Scientist: The target is a DUF4174 domain-containing protein from Guyparkeria, possibly just one domain of it: MTRTSRTVPLLAALATALSVVAPSAWAGDYWEELAWQVRPLVLVDGDGSADDWAERLLAARCAMAERRIHWLTIGADGRVWRRFGGTDEAQVERTRLDESAAGDVRDQVGWSAGDKTALVLFGLDGQEKYRGRPDSLETIWSLIDRMPMRRAEMAREPDDCAD

The starting binder is a nanobody, numbered sequentially rather than by an antibody scheme: QVQLVESGGGLVQPGGSLRLSCAASGFTFSKYAMSWVRQAPGEGFEWVSSINVGGKTYDGDSAKGRFTTSRDDAKNTLYLQMSNLQPEDTGVYYCATDGFSPRVGGPDSWGQGTQVTVSS

Predicted starting complex, target first:
Amino acid sequence: MTRTSRTVPLLAALATALSVVAPSAWAGDYWEELAWQVRPLVLVDGDGSADDWAERLLAARCAMAERRIHWLTIGADGRVWRRFGGTDEAQVERTRLDESAAGDVRDQVGWSAGDKTALVLFGLDGQEKYRGRPDSLETIWSLIDRMPMRRAEMAREPDDCAD
Amino acid sequence: QVQLVESGGGLVQPGGSLRLSCAASGFTFSKYAMSWVRQAPGEGFEWVSSINVGGKTYDGDSAKGRFTTSRDDAKNTLYLQMSNLQPEDTGVYYCATDGFSPRVGGPDSWGQGTQVTVSS
């Protein structure tokens, strides 16, 4: 976890606790190499209904690559899997993250056991931009496509796919 | 409601320096990352640099070693200190933010830009 953002929640210091100051930016070493490179999209699988969204994401590889989406999945047991890296060369995968990286991802999402299935989108800056159960992935694509950095990407090279 | 106003551009000779500012209003500036992008005539946009909440900076290739991005959250202002400017740095410089709400990606705002011209 980040060491610079822990000054307030030191238990020995007067836990005046009020710090629901969740990191609103990148937290932990896993995210640091991703900052300003990809947009993390985390699928939280809370009740098994995530299989449908996972299938939709698998079918949307081109849309994810075009938007530099870094797809991660948190299983109901808290294990974290990288499913798509988000670069032009990325391929669909199912790579389990080690516990340090998995912890960073869970902390960023604010994950707890028992959480409902949801999609959580983070921007290039590490801030959460969307959380919920959208009717379709188009909700996510449209949100990304309105972001200034995404609009700059599309104005430079609006290529749908590189298949 | 959200406004970003860039200033500080101008004409400068190669090797010169400029400091750009971006005055922000209409949102809680300290809670959002900010970016500089630029556009040369007839070209697409190029990411220059970004600064996250808490002040950590990230530089695109064109900025490394020459440009320094900073923010003053008390004044709601983003800065870009540019040094050793070259003709290829000519363009309109914009500041931007990526949104304001976790549940609704904001209509991201760009400023109107400030012109930087590097010419001998």

How does it sit?

Colleague: All structures and outcomes here are computed, not measured. The binder's Ala33, Trp47, Ser50 and Tyr58 gather around target Trp36, while its Lys56 forms a salt bridge with target Glu32. Framework residues, including Val37, Phe45 and Trp110, cover the target helix bearing Pro148, Met149 and Ala152. Each mutant is compared with the parent, the best design so far.

Scientist: How does Tyr58Thr in CDR2 affect complex formation?

Colleague: It is predicted to be strongly disfavoured. Tyr58 hydrogen-bonds to target Glu32 and lies against Ala35 and Trp36. With threonine, no reliable pose emerges, probably because it is too short to cover that surface.

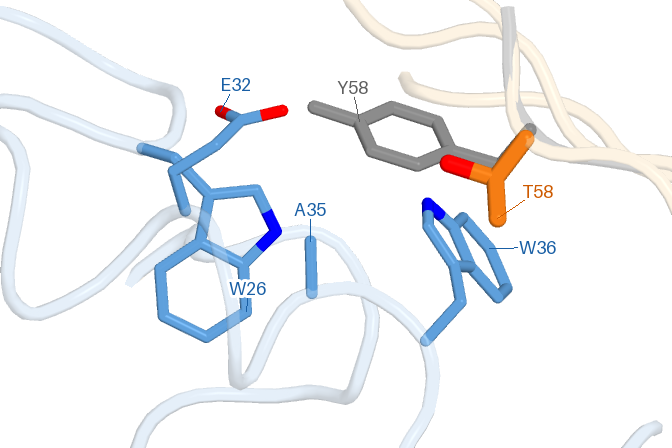
Tyr58Thr near target Trp26, Glu32, Ala35 and Trp36, with the old side chain gray, the new one orange and target residues blue. Each close-up shows one of several predicted models, with close polar atoms joined by dashes; only those that persist from model to model count as bonds in the text.

Scientist: What happens to binding with Ser101Glu/Asp108Asn in CDR3?

Colleague: It likely goes up, and this becomes the parent. Ser101 only grazes target Glu128 and Lys129, and Asp108 grazes Arg146 and Pro148. Neither replacement makes a lasting contact, so the contacts don't explain the gain.

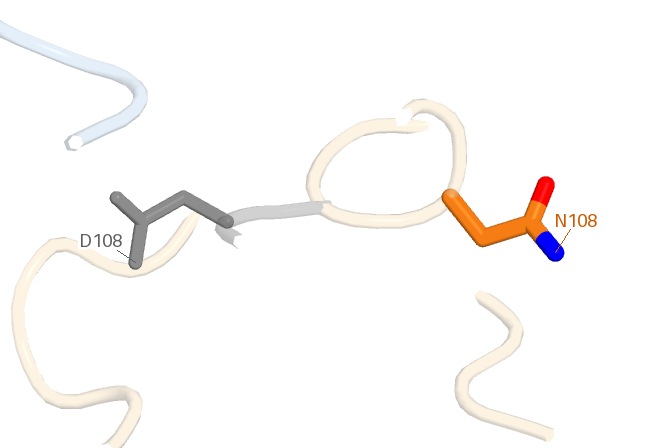
Asp108Asn, with no target residue close enough to be drawn.

Scientist: Is Asp98Leu in CDR3 affinity-enhancing, affinity-reducing or neutral?

Colleague: Strongly affinity-reducing, by prediction. Asp98 rests against target Trp36 and Met149. Its backbone hydrogen-bonds to Lys129, and its side chain to the backbone of Met149. Leucine has a similar shape but cannot make that side-chain bond, which may be why the model finds no convincing placement.

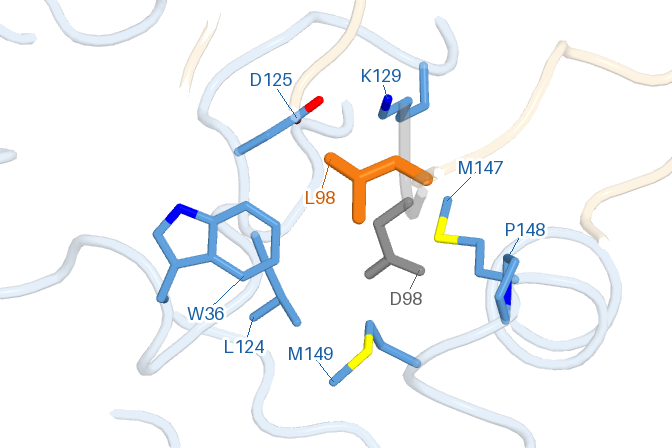
Asp98Leu near target Trp36, Lys129, Pro148 and Met149.

Scientist: What does Val53Thr/Asp98Gly do to complex formation?

Colleague: The prediction is heavily against it. Val53 in CDR2 only brushes target Gln127, whereas glycine at 98 removes the side chain that bonds to Met149. No settled pose remains. I suspect the glycine, though the pair doesn't isolate it.

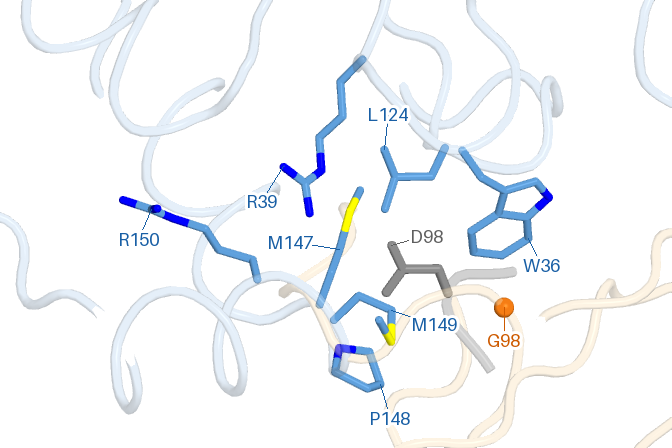
Asp98Gly near target Trp36, Arg39, Pro148 and Met149.

Scientist: Where does binding go with Gly105Tyr in CDR3?

Colleague: It likely rises, and the substitution is carried forward. Gly105 has no stable contact, while tyrosine lies against target Arg146, Met147 and Pro148. The broad ring presumably buries surface that glycine leaves open.

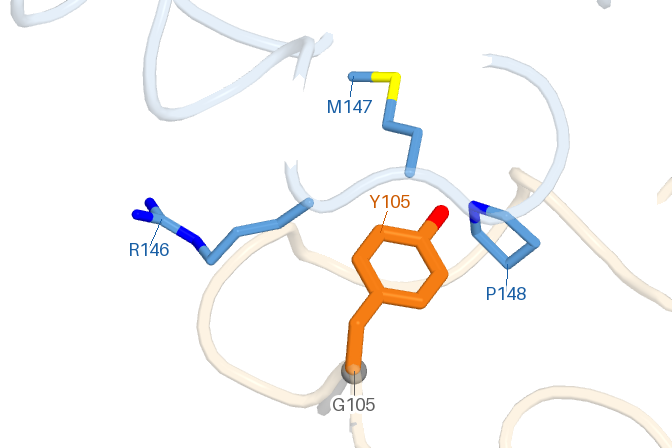
Gly105Tyr beside target Arg146, Met147 and Pro148.

Scientist: How would you classify Tyr58Arg/Glu101Ser/Tyr105Gly?

Colleague: As sharply affinity-reducing in the model. It reverses two earlier substitutions, giving up the ring against target Arg146 to Pro148, and puts a charge where Tyr58 covers target Ala35 and Trp36. The pose becomes uncertain, and the blame can't be apportioned.

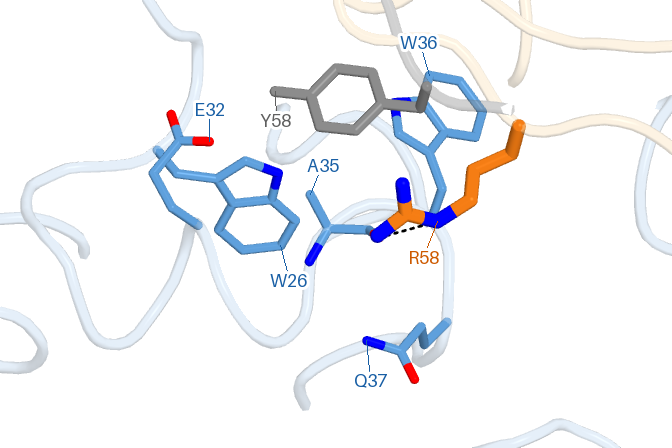
Tyr58Arg near target Trp26, Glu32, Ala35 and Trp36.

Scientist: What is the outlook for the complex with Ser50Val/Asp98Tyr?

Colleague: Its formation is predicted to be much less favourable. Ser50 in CDR2 sits against target Trp36, where branched valine could crowd it. Tyrosine is probably too large to reproduce the bond from Asp98 to the target's Met149 backbone. With no dependable pose, both explanations are guesses.

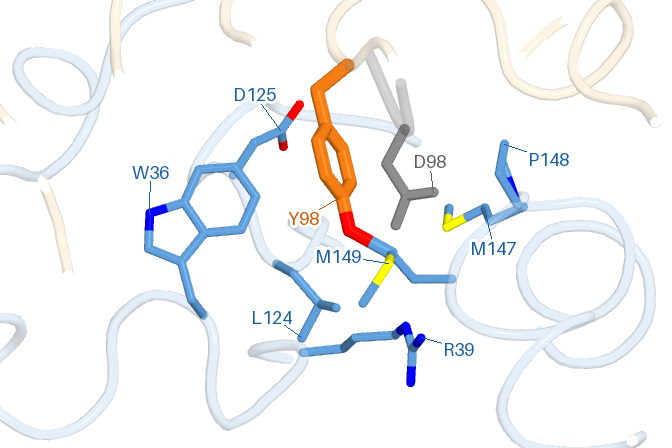
Asp98Tyr near target Trp36, Asp125, Pro148 and Met149.

Scientist: What happens to binding with Met34Leu/Tyr58Arg/Tyr105Gly?

Colleague: It likely drops a long way. Met34 in CDR1 makes no regular target contact, but both tyrosines do, 58 with Ala35 and Trp36 and 105 with Arg146 to Pro148. The binder again has no clear placement, this time with Glu101 retained, which casts suspicion on the two shared substitutions.

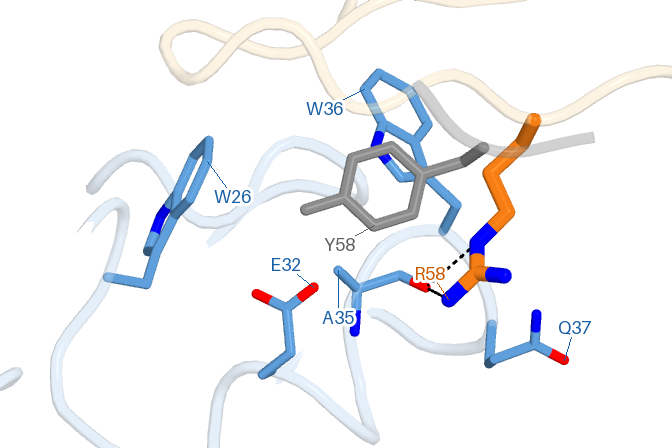
Tyr58Arg beside target Glu32, Ala35, Trp36 and Gln37.

Scientist: Which class does Tyr58Leu/Ala96Leu/Arg103Gln fall into?

Colleague: Affinity-enhancing, as computed, so it is the new parent. The pose shifts, and Leu58 meets target Trp26 and Glu32 instead of Ala35 and Trp36. In CDR3, Ala96 only skims target Pro148 and Met149, but Leu96 packs against Trp36 and Met149. Position 103 stays at the fringe of target Arg146.

The binder's Lys31 and Ala33 gain backbone hydrogen bonds to target Gln127. Its Ser35 moves from Met149 to Trp36, while Ala33 leaves Trp36 and Val37 leaves Met149. Better hydrophobic filling is a plausible reason for the gain, but no single substitution can claim it. Position 58 evidently can do without a ring here.

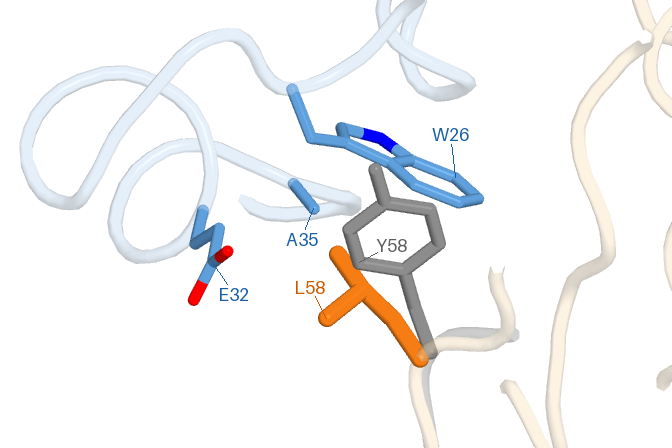
Tyr58Leu beside target Trp26, Glu32 and Ala35.

Scientist: How does complex formation fare with Ile51Thr in CDR2?

Colleague: It is predicted to be disfavoured. Either side chain only grazes target Trp26, and the differences appear in CDR3. Phe100 gains contact with target Leu143, but Gly99 loses its backbone bond to Lys129, and Pro102 leaves Tyr130 and Leu143. Isoleucine may support the nanobody's fold, making the effect indirect.

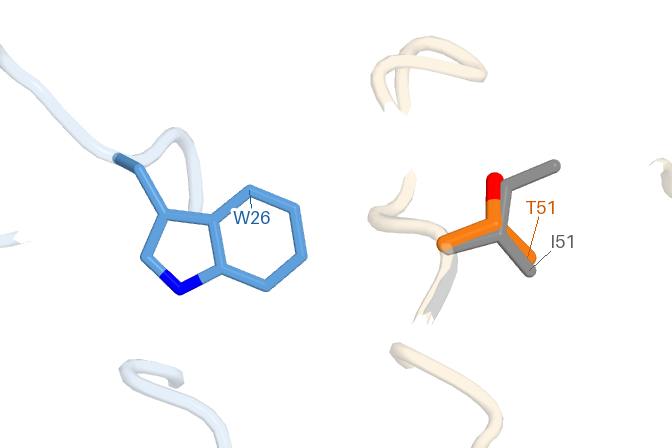
Ile51Thr beside target Trp26.

Scientist: Does binding change with Ser35Tyr/Ser50Ala/Gly99Tyr?

Colleague: It likely falls steeply. The binder's Ser35, in CDR1, touches target Trp36. Ser50 now hydrogen-bonds to that tryptophan and lies against Trp26, and Gly99 bonds through its backbone to Lys129. Alanine removes a hydroxyl, and two tyrosines add bulk where room may be scarce. No trustworthy pose is found.

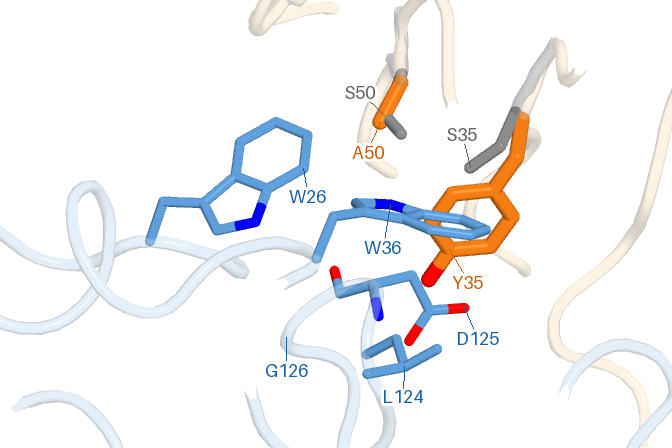
Ser35Tyr and Ser50Ala near target Trp26, Trp36 and Asp125.

Scientist: How do you classify Thr57Ser/Phe100Pro?

Colleague: As markedly affinity-reducing, by prediction. Position 57 in CDR2 stays marginal to target Trp26. Phe100 only brushes target Lys129 and Leu143, whereas Pro100 packs against Lys129, and Tyr105 picks up Pro148. Yet Gly99 loses its bond to Lys129, and Pro102 comes away from Tyr130 and Leu143. Proline's rigid backbone may distort CDR3, though it isn't tested alone.

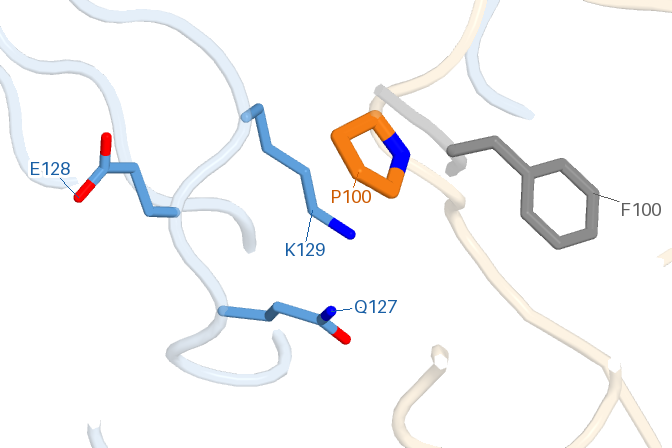
Phe100Pro beside target Gln127, Glu128 and Lys129.

Scientist: What does Tyr32Gln/Asp98Gln mean for complex formation?

Colleague: It is predicted to suffer greatly. The binder's position 32, in CDR1, skims target Gln127 either way. Gln98 keeps the backbone bond to target Lys129, but trades the bond and packing with Met149 for contact with Pro148. The binder shifts, losing links from Lys56 to target Trp26, Gly99 to Lys129 and Pro102 to Tyr130. Glutamine may be too long to stand in for aspartate.

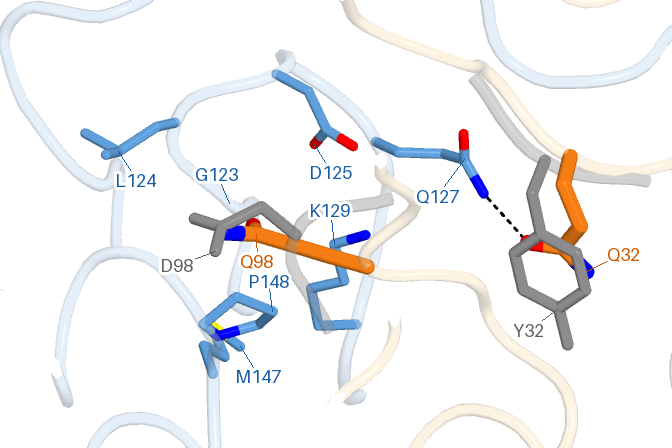
Tyr32Gln and Asp98Gln near target Asp125, Gln127, Lys129 and Pro148.

Scientist: What happens to binding with Asp98Ser?

Colleague: It likely goes far down. Serine also keeps the backbone bond to target Lys129 and loses both contacts with Met149. As the pose moves, the binder's Lys31 and Ala33 lose their bonds to target Gln127, and Ala33 leaves Asp125. Polarity alone seems insufficient, and aspartate's reach and charge probably matter.

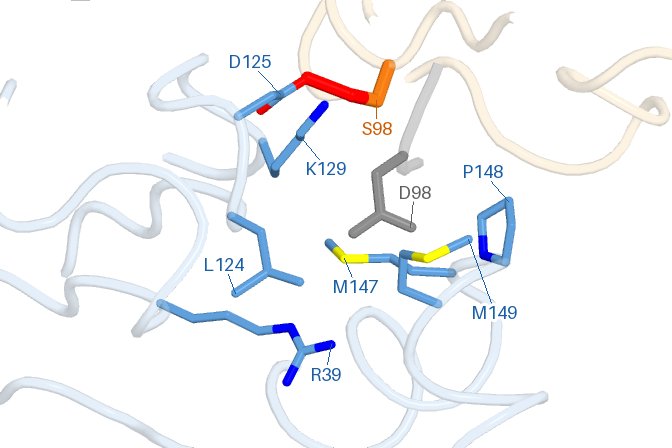
Asp98Ser near target Arg39, Lys129, Pro148 and Met149.

Scientist: Is Ile51Phe/Glu101Met enhancing, reducing or neutral for affinity?

Colleague: Strongly reducing, the model suggests. Ile51 is only loosely near target Trp26, as Glu101 is near Glu128, Lys129 and Leu143, yet no credible pose survives. Such light contacts don't explain it. Phenylalanine might disturb the fold, or the glutamate's charge might be missed.

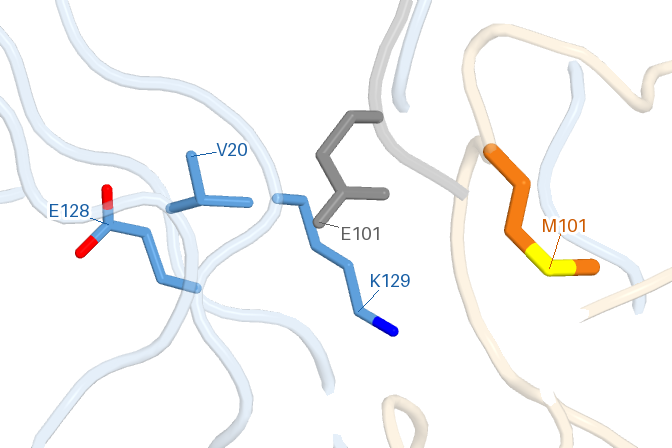
Glu101Met near target Val20, Glu128 and Lys129.

Scientist: How does Asn52Glu/Leu58Asn/Ser109Leu affect complex formation?

Colleague: It is predicted to be strongly disfavoured. Asn52 in CDR2 hydrogen-bonds to the target's Ala25 backbone and lies against Trp26. Leu58 covers Trp26 and Glu32, while Ser109 in CDR3 just grazes Arg151. Glutamate cannot donate a hydrogen bond as asparagine does, and position 58 loses its hydrophobic side chain. Either might account for the lack of a firm pose.

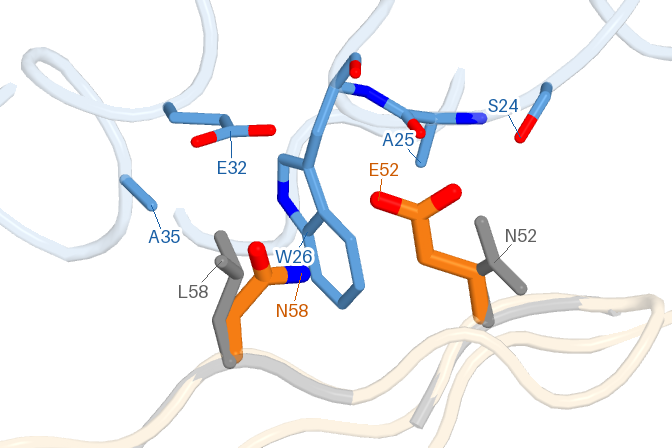
Asn52Glu and Leu58Asn near target Ala25, Trp26 and Glu32.

Scientist: Which design comes out best overall?

Colleague: The one carrying Tyr58Leu/Ala96Leu/Ser101Glu/Arg103Gln/Gly105Tyr/Asp108Asn. It is predicted to bind far better than the start, with a confidently modelled interface: QVQLVESGGGLVQPGGSLRLSCAASGFTFSKYAMSWVRQAPGEGFEWVSSINVGGKTLDGDSAKGRFTTSRDDAKNTLYLQMSNLQPEDTGVYYCLTDGFEPQVYGPNSWGQGTQVTVSS

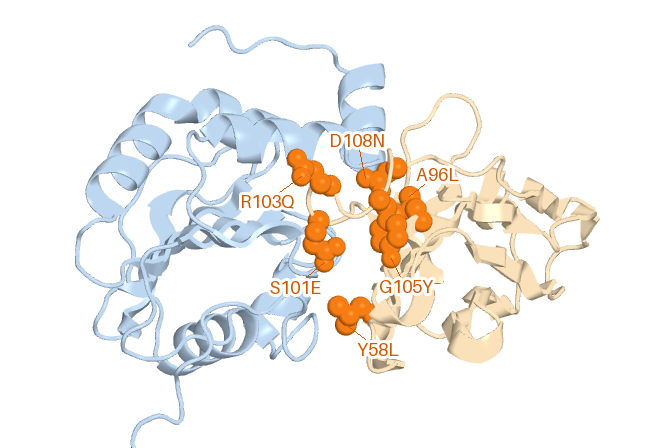
The final complex, with the target pale blue, the binder pale orange and side chains that differ from the start as orange spheres.

Scientist: So what does this target want from a binder?

Colleague: The predictions favour hydrophobic cover for target Trp26, Trp36 and Met149. The binder's Leu58 covers the first, and Leu96 spans the other two, although their benefit is only seen in combination. Its Val37 and Trp47 adjoin Trp36, and Phe45 and Trp110 adjoin Met149.

They also favour precisely placed polar groups, above all the binder's Asp98, which bonds to the target's Met149 backbone and is replaced at a heavy cost in every mutant that changes it. In CDR2, Ser50 bonds to target Trp36, Asn52 to the Ala25 backbone, and Lys56 pairs with Glu32. The binder's backbone holds target Gln127 through Lys31 and Ala33, and Lys129 through Asp98 and Gly99.

At the edge, the binder's Pro102 rests on target Tyr130 and Leu143, and Asn108 ends up against Pro148 with a backbone bond to Arg151. Tyr105 helps when introduced, though its packing is not steady in the final pose.

The predictions argue against replacing binder Asp98 or Ile51, and against a short polar or charged side chain at 58. More tentatively, since these come only in combinations, they discourage bulk at 35 and 99, proline at 100, and changes to Ser50 or Asn52.